The target is peptidylprolyl isomerase.

Target sequence: MATQLNKKLNQAGNGTDFPKAGDTITMAYTGWLHEPSKADADFKGNQFDSSVGRGDFQTRIGVGQVIQGWDQLVPQMSLGEKATLTIPGNLAYGDRGYPGLIPKNATLIFDVHLKAINNKKA

Starting nanobody binder, numbered sequentially rather than by an antibody scheme: QLQLVESGGGLVQAGGSLRLSCTASGSTSVMGWFRQGPGKEREFVAVIYILNGNTYYVDSVKGRFTISRDNAKNTLYLQMNSLKSEDTAVYYCAASEILNVGFRYWGKGTRVTVSS

Backbone model:
């Protein structure tokens, strides 16, 4: 089972502006359960959440307001970047998961687009 | 900042029914109900996932409680039927605008008392 935290670049950002701990970021995202049999689809299994249709998500980054995998990987994204994140369960929802939606210790796949850092927009 | 306001709690006889409501001030990806009985820790009751409408219940309420949501009113409901004395608790609405570590926002609670 793949358990390594990973960011795959899909579209480069500006290469100069990266979030720092405590910054407010604005992101679009979609999340899937990792499905080992779907390598041709970036291992994207059942979709469990998405900001599409609800508006972009804002959070402080690097300070424990989101899952650890986001706190570790999103600061490595520059403004405007699109990436696919692979997040093992221990850096995601852990032993608890989300009942009926996300199994215990599930590895997750996220497509993410970093649209703003504080007031600076992509 | 998401705000959650519960209502609908009260005193009800065992075997009776009650409907709880919770109005959210903004967009959510997940909403749920928790409860805290006297001298107990807060426990999960039910959840609804906004993307697909899936629901999940703790075993002790399956078949008796129904969670639902009115998207137009941004309101979460818990229909509680066949109430038992062990259902007596403060019921808390919980929500997040993203699935992350736990629920980020909590209501102040609404008290349900089931008398025999």
């Amino acid at each position: 089972m793949a358990t390594q935290l990973n960011k795959k670049l899909n579209q480069a950002g500006n290469g100069t502006d990266f979030p720092k701990a405590g910054d407010t970021i604005t992101m679009a995202y979609t999340g899937w359960l990792h499905e080992p049999s779907k390598a041709d689809a970036d291992f994207k299994g059942n979709q469990f959440d998405s900001s599409v249709g609800r508006g972009d998500f804002q959070t402080r980054i690097g300070v424990g307001q989101v899952i650890q995998g986001w706190d570790q990987l999103v600061p490595q994204m520059s403004l405007g970047e699109k990436a696919t994140l692979t997040i093992p369960g221990n850096l995601a929802y852990g032993d608890r998961g989300y009942p009926g939606l996300i199994p215990k210790n599930a590895t997750l796949i996220f497509d993410v687009h970093l649209k703003a850092i504080n007031n600076k927009k992509a | 900042q998401l705000q959650l306001v519960e209502s609908g709690g009260g005193l009800v006889q065992a075997g009776g029914s009650l409907r709880l409501s919770c109005t959210a001030s903004g967009s959510t990806s997940v909403m749920g109900w928790f409860r805290q009985g006297p001298g107990k820790e807060r426990e999960f009751v039910a959840v609804i996932y906004i993307l697909n409408g899936n629901t999940y219940y703790v075993d002790s309420v399956k078949g008796r409680f129904t969670i639902s949501r009115d998207n137009a009113k941004n309101t979460l409901y818990l229909q509680m039927n066949s109430l038992k004395s062990e259902d007596t608790a403060v019921y808390y609405c919980a929500a997040s605008e993203i699935l992350n570590v736990g629920f980020r926002y909590w209501g102040k609670g609404t008290r349900v008392t089931v008398s025999s």

All structures and effects on binding described here are computed, not measured.

## Design 1: positions 28 and 100

With threonine 28 to lysine and asparagine 100 to glutamine in place, the binder is predicted to fall far below the starting template. Originally, binder Thr28 grazes target Arg54, while Asn100 packs against target Val66 and hydrogen-bonds to Gln65 and Tyr98. The variant has no reliable bound model, so neither substitution can be singled out.

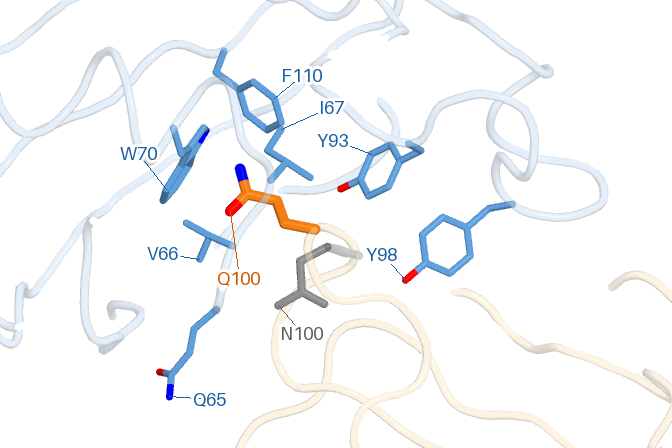
Asparagine 100 to glutamine, with the old side chain gray, the new one orange, and target residues including Gln65, Val66 and Tyr98 blue. The close-ups each come from a single predicted structure, whose polar contacts are dashed; the text goes by what most predictions agree on, which may be fewer bonds.

## Design 2: positions 29 and 51

Bearing serine 29 to asparagine and leucine 51 to threonine, the binder is expected to bind much less strongly. Binder Ser29 makes only marginal contact, whereas Leu51 rests against target Gln47, Phe48 and Asp49. A smaller, more polar threonine may cover this patch poorly, but the variant cannot be placed with confidence and the two effects are not separated.

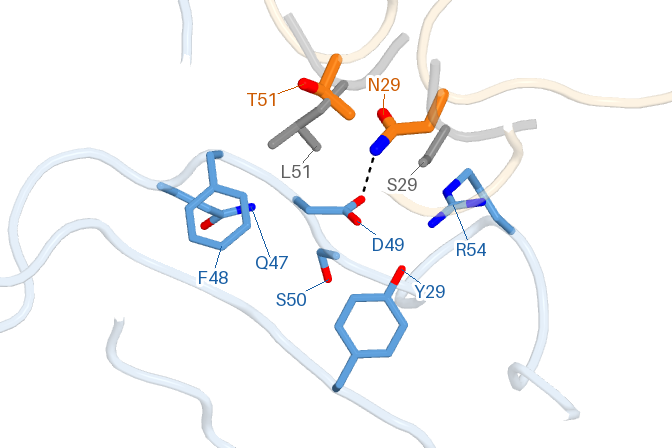
Leucine 51 to threonine and serine 29 to asparagine, near target Gln47, Phe48, Asp49 and Arg54.

## Design 3: position 52

For asparagine 52 to threonine, predicted binding is higher. Asn52 only brushes target Leu101, while Thr52 packs against both Leu101 and Phe48, probably because its methyl-bearing branch suits these nonpolar residues. Binder Asn54 gains a hydrogen bond to the target Gly100 backbone, although binder Leu51 loses contact with Phe48. This design becomes the template.

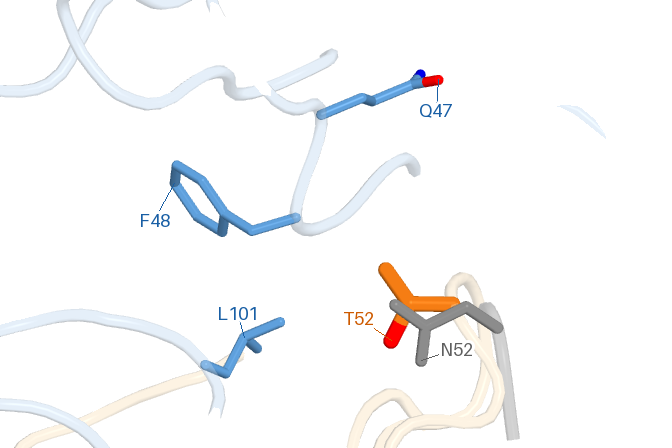
Asparagine 52 to threonine, beside target Gln47, Phe48 and Leu101.

## Design 4: position 96

With serine 96 to glycine in place, the binder is predicted to outbind the template. Neither residue contacts the target steadily, so glycine may act by letting the loop settle differently. Binder Glu97 exchanges a backbone hydrogen bond to target Arg54 for a salt bridge. Binder Ile98 leaves target Tyr29, gaining contact with Asp49 and a backbone hydrogen bond to Tyr93, while binder Ser29 loses a hydrogen bond to Asp49. Gly96 is carried forward.

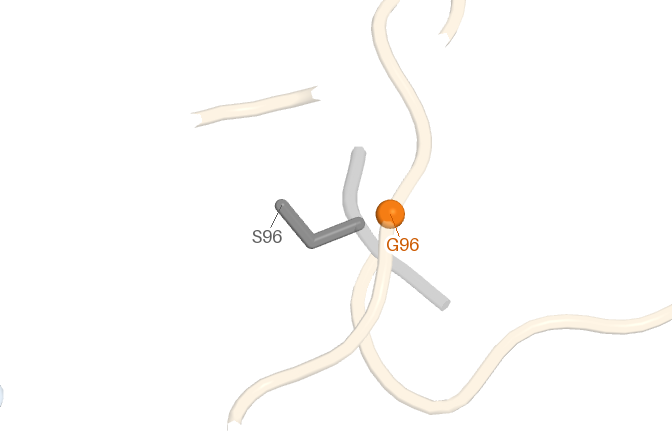
Serine 96 to glycine, with no target residue near enough to be drawn.

## Design 5: positions 30 and 100

Bearing valine 30 to leucine and asparagine 100 to aspartate, the binder is modelled to bind less strongly. Leu30 makes fuller contact with target Tyr98 than valine does. However, binder Asn100 now packs against target Phe57 and hydrogen-bonds to Thr59 and the Gln65 backbone, all of which Asp100 only skims. That loss plausibly outweighs the added packing, and the template is unchanged.

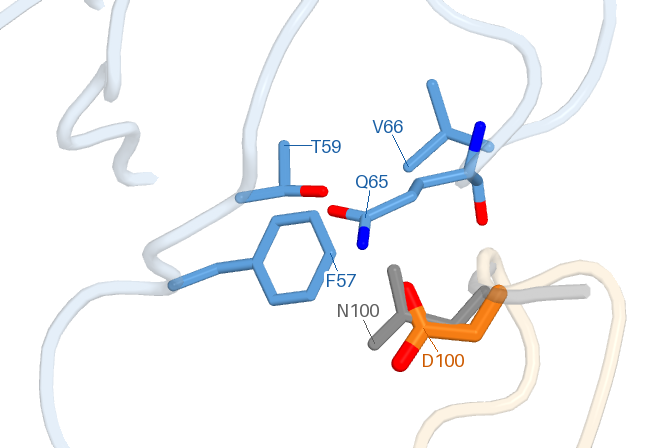
Asparagine 100 to aspartate, near target Phe57, Thr59, Gln65 and Val66.

## Design 6: positions 49, 54 and 103

For tyrosine 49 to isoleucine, asparagine 54 to valine and phenylalanine 103 to asparagine, computed binding is far lower. Binder Tyr49 lies against target Tyr98, Pro99 and Leu101 and, like binder Asn54, hydrogen-bonds to that loop's backbone. Binder Phe103 makes little contact. No dependable complex emerges, possibly because two attachments to one target loop change at once.

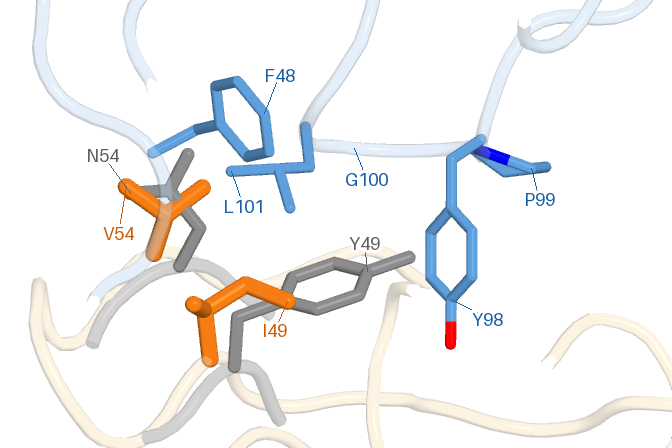
Tyrosine 49 to isoleucine and asparagine 54 to valine, along target Tyr98, Pro99, Gly100 and Leu101.

## Design 7: position 98

With isoleucine 98 to lysine in place, the binder is predicted to underperform the template by a wide margin. Binder Ile98 sits among target Phe48, Asp49, Tyr98 and Leu101, whereas the lysine variant finds no convincing placement. Burying a charge in this mostly nonpolar site is probably costly, even with an aspartate nearby.

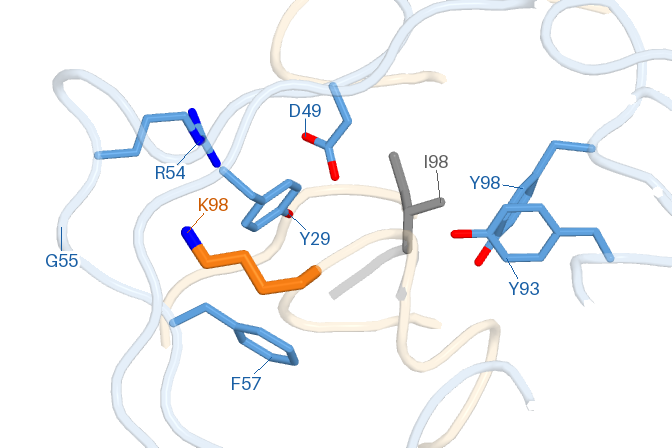
Isoleucine 98 to lysine, among target Tyr29, Asp49, Phe57 and Tyr98.

## Design 8: positions 56, 100 and 103

Bearing tyrosine 56 to phenylalanine, asparagine 100 to proline and phenylalanine 103 to tyrosine, the binder is expected to bind far more weakly. Phe56 preserves packing with target Pro99 and Gly100, and Tyr103 gives up only a marginal contact. Pro100 still meets target Phe57 but loses the hydrogen bonds to Thr59 and Gln65. Binder Leu99 also loses its backbone hydrogen bond with target Ile67, gaining one to Tyr93. Proline, with its constrained backbone and nonpolar ring, is the likeliest cause, though it is not tested alone.

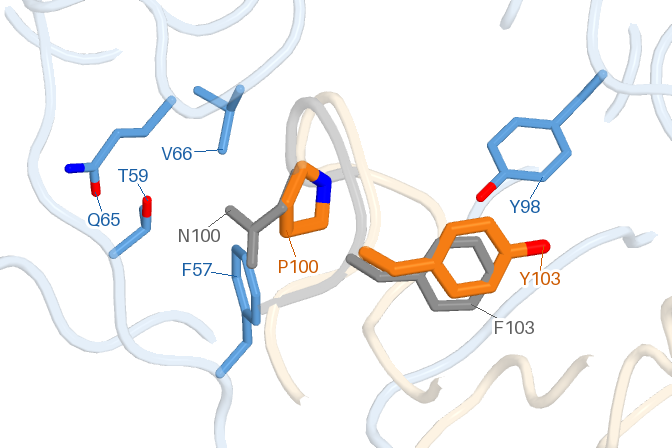
Asparagine 100 to proline and phenylalanine 103 to tyrosine, near target Phe57, Thr59, Gln65 and Tyr98.

## Design 9: positions 30 and 49

For valine 30 to methionine and tyrosine 49 to isoleucine, predicted binding is much lower. Met30 improves contact with target Tyr98, but Ile49 reaches only target Leu101, giving up Tyr98 and Pro99. Binder Thr52 loses its packing, and binder Glu97 approaches the like-charged target Asp49. Isoleucine may be too short to replace the ring, although methionine could share responsibility.

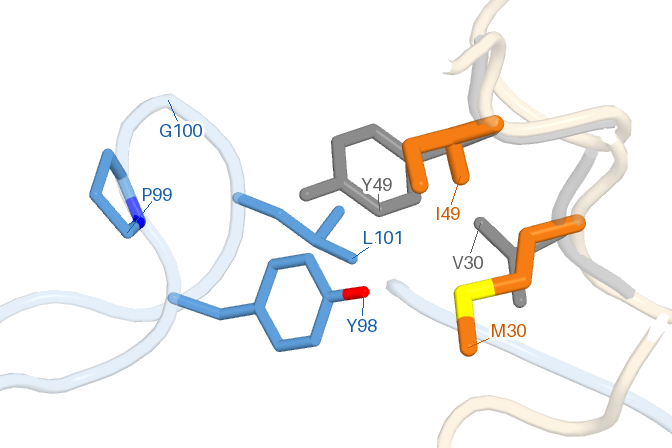
Tyrosine 49 to isoleucine and valine 30 to methionine, beside target Tyr98, Pro99 and Leu101.

## Design 10: position 99

With leucine 99 to tyrosine in place, the binder is computed to fall far short of the template. Leu99 occupies a hydrophobic pocket formed by target Tyr29, Phe57, Ile67, Trp70 and Phe110. Tyrosine keeps the backbone hydrogen bond with Ile67 and reaches target Val66, but no longer packs against Ile67 or Phe110. Binder Asn100 also loses target Phe57 and Thr59. The larger, polar-tipped ring seems to fit poorly and disturb its neighbor.

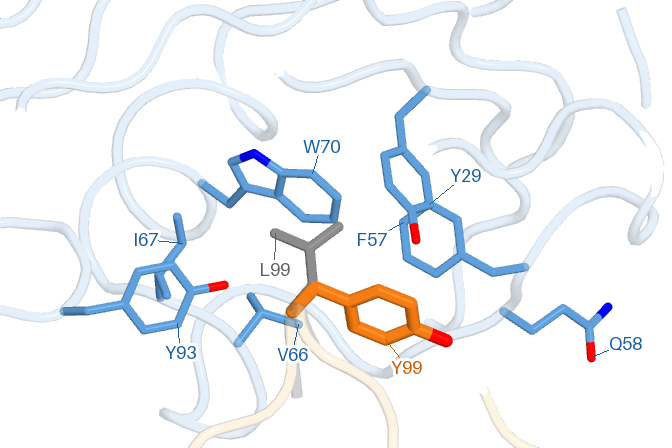
Leucine 99 to tyrosine, among target Tyr29, Phe57, Ile67 and Trp70.

## Design 11: positions 56 and 98

Bearing tyrosine 56 to tryptophan and isoleucine 98 to tryptophan, the binder is predicted to bind more strongly. Trp56 retains contact with target Pro99 and Gly100. Trp98 leaves isoleucine's site for target Tyr29, Ser51, Arg54, Asp56 and Phe57, and the binder shifts. Binder Phe44 now meets target Pro99, while binder Glu97 trades its salt bridge for a backbone hydrogen bond. The broad rings may add packing surface, but neither can be credited separately. Both enter the template.

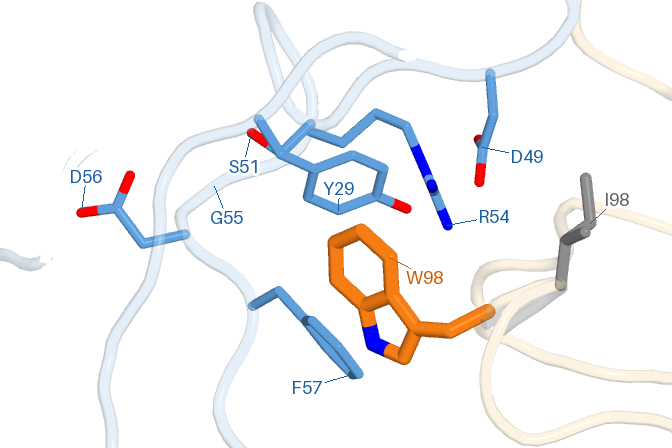
Isoleucine 98 to tryptophan, near target Tyr29, Ser51, Arg54, Asp56 and Phe57.

## Design 12: position 49

For tyrosine 49 to phenylalanine, modelled binding is far lower. The substitution removes the hydroxyl through which Tyr49 hydrogen-bonds to the target Pro99 backbone, and no reliable bound arrangement results. This suggests that the bond matters in the current template.

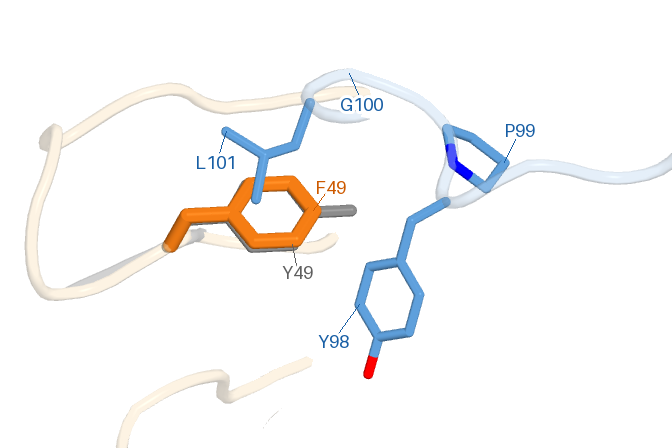
Tyrosine 49 to phenylalanine, beside target Tyr98, Pro99, Gly100 and Leu101.

## Design 13: position 100

With asparagine 100 to glutamate in place, the binder is expected to perform far worse than the template. Here Asn100 lies against target Phe57, Val66 and Ile67 and hydrogen-bonds to the Ile67 backbone. A longer, charged side chain may not suit this largely nonpolar setting, though the variant's placement is too uncertain to show it.

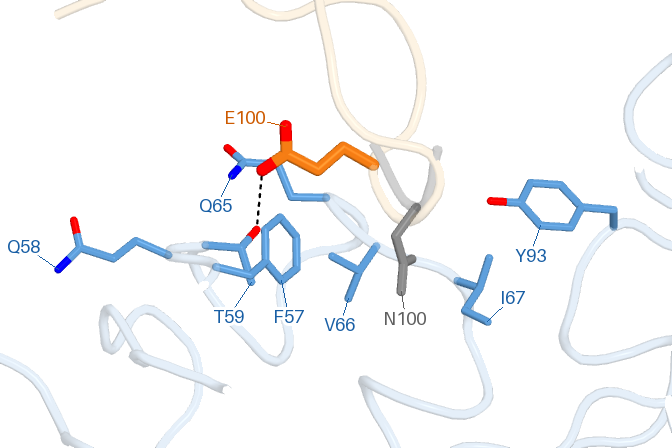
Asparagine 100 to glutamate, near target Phe57, Thr59, Val66 and Ile67.

## Design 14: position 98

Bearing tryptophan 98 to phenylalanine, the binder is predicted to bind less strongly. Phe98 keeps target Tyr29, Ser51, Arg54 and Phe57 but misses Asp56, and binder Thr52 loses target Phe48. Binder Ser29 gains hydrogen bonds and binder Leu99 gains packing, apparently too little to offset the smaller ring. The template keeps Trp98.

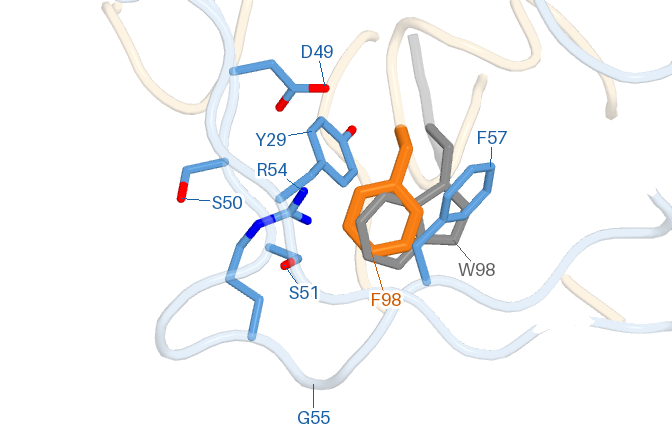
Tryptophan 98 to phenylalanine, among target Tyr29, Ser51, Arg54 and Phe57.

## Design 15: positions 49, 98 and 100

For tyrosine 49 to phenylalanine, tryptophan 98 to isoleucine and asparagine 100 to glutamate, computed binding is higher. The binder shifts again, returning Ile98 to its earlier site and restoring the salt bridge from Glu97 to target Arg54. Glu100 hydrogen-bonds to target Thr59 and Gln65, replacing asparagine's bonds to Ile67 and Tyr93. Phe49 lacks the bond to target Pro99 but packs against Tyr98, Gly100 and Leu101.

Phe49 and Glu100 each fare very poorly alone in the Trp98 template, so their effects depend on context. The shift plausibly gives glutamate polar partners and makes the tyrosine hydroxyl dispensable. All three substitutions are carried forward.

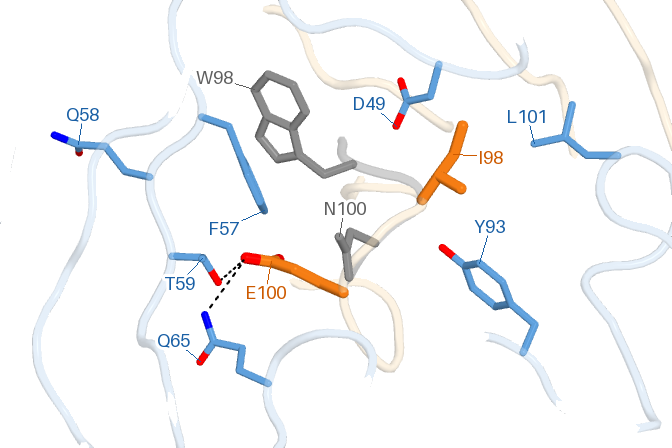
Tryptophan 98 to isoleucine and asparagine 100 to glutamate, near target Asp49, Phe57, Thr59, Gln65 and Tyr93.

## Design 16: position 29

With serine 29 to tryptophan in place, the binder is predicted to trail the template by a large margin. Ser29 lightly touches target Asp49 and Arg54, whereas Trp29 packs against Arg54. Meanwhile, binder Leu51, Thr52 and Glu100 lose packing with target Gln47, Phe48 and Gln65, respectively. Added bulk at the rim may unseat the rest of the interface.

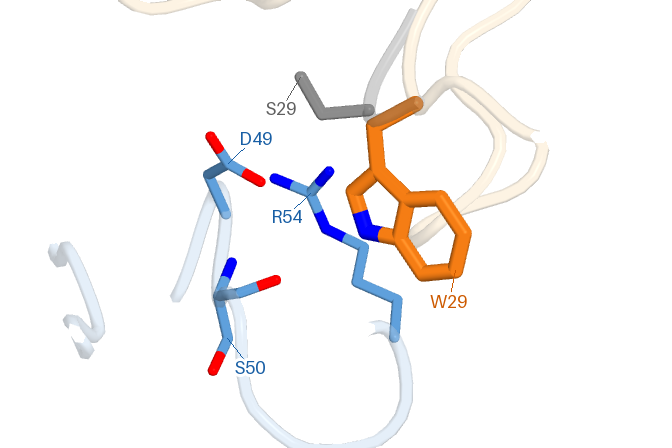
Serine 29 to tryptophan, beside target Asp49, Ser50 and Arg54.

## Design 17: position 52

Bearing threonine 52 to valine, the binder is expected to bind with about the same strength. Val52 keeps target Phe48 but loses Leu101, while binder Leu51 gains target Ser50. The two side chains have similar branched shapes, suggesting that shape matters more here than the hydroxyl. The template retains Thr52.

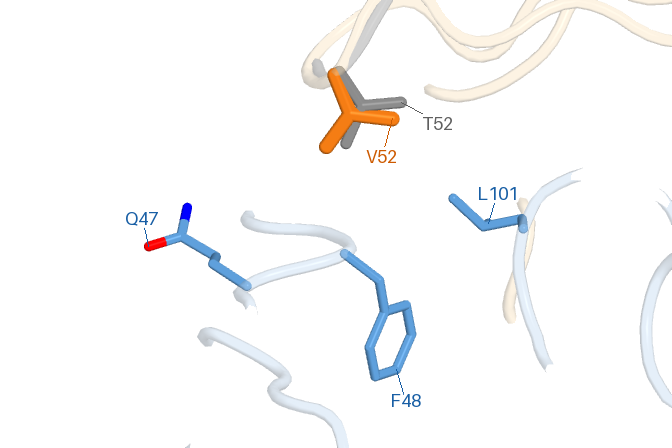
Threonine 52 to valine, beside target Gln47, Phe48 and Leu101.

## Overall ranking and target preferences

Design 15 ranks highest, with predicted binding far above the start and a confidently modelled interface. It differs from the starting binder by Phe49, Thr52, Trp56, Gly96 and Glu100.

Final sequence: QLQLVESGGGLVQAGGSLRLSCTASGSTSVMGWFRQGPGKEREFVAVIFILTGNTWYVDSVKGRFTISRDNAKNTLYLQMNSLKSEDTAVYYCAAGEILEVGFRYWGKGTRVTVSS

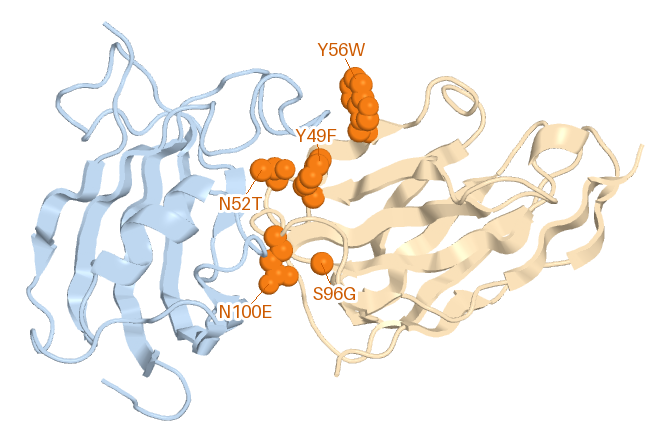
The whole final complex, with the target pale blue, the binder pale orange and side chains that differ from the start as orange spheres.

The predictions favor a hydrophobic core made of binder Leu99, in the target pocket lined by Tyr29, Phe57, Ile67, Trp70 and Phe110, and binder Ile98, against target Phe48, Tyr98 and Leu101. Glycine is preferred to serine at binder position 96. Polar contacts flank the core: binder Glu97 pairs with target Arg54, and binder Glu100 with target Thr59 and Gln65. Around the target loop from Tyr98 to Leu101, the favored binders carry aromatic rings at positions 49 and 56 and a small branched residue at 52.

In the binder, the predictions disfavor lysine at 98, tyrosine at 99 and tryptophan at 29. Designs with isoleucine at 49, or glutamine, aspartate or proline at 100, also rank lower, though none isolates those residues. Positions 49, 98 and 100 are best chosen together, since Phe49 and Glu100 are accommodated jointly with Ile98 but not singly with Trp98.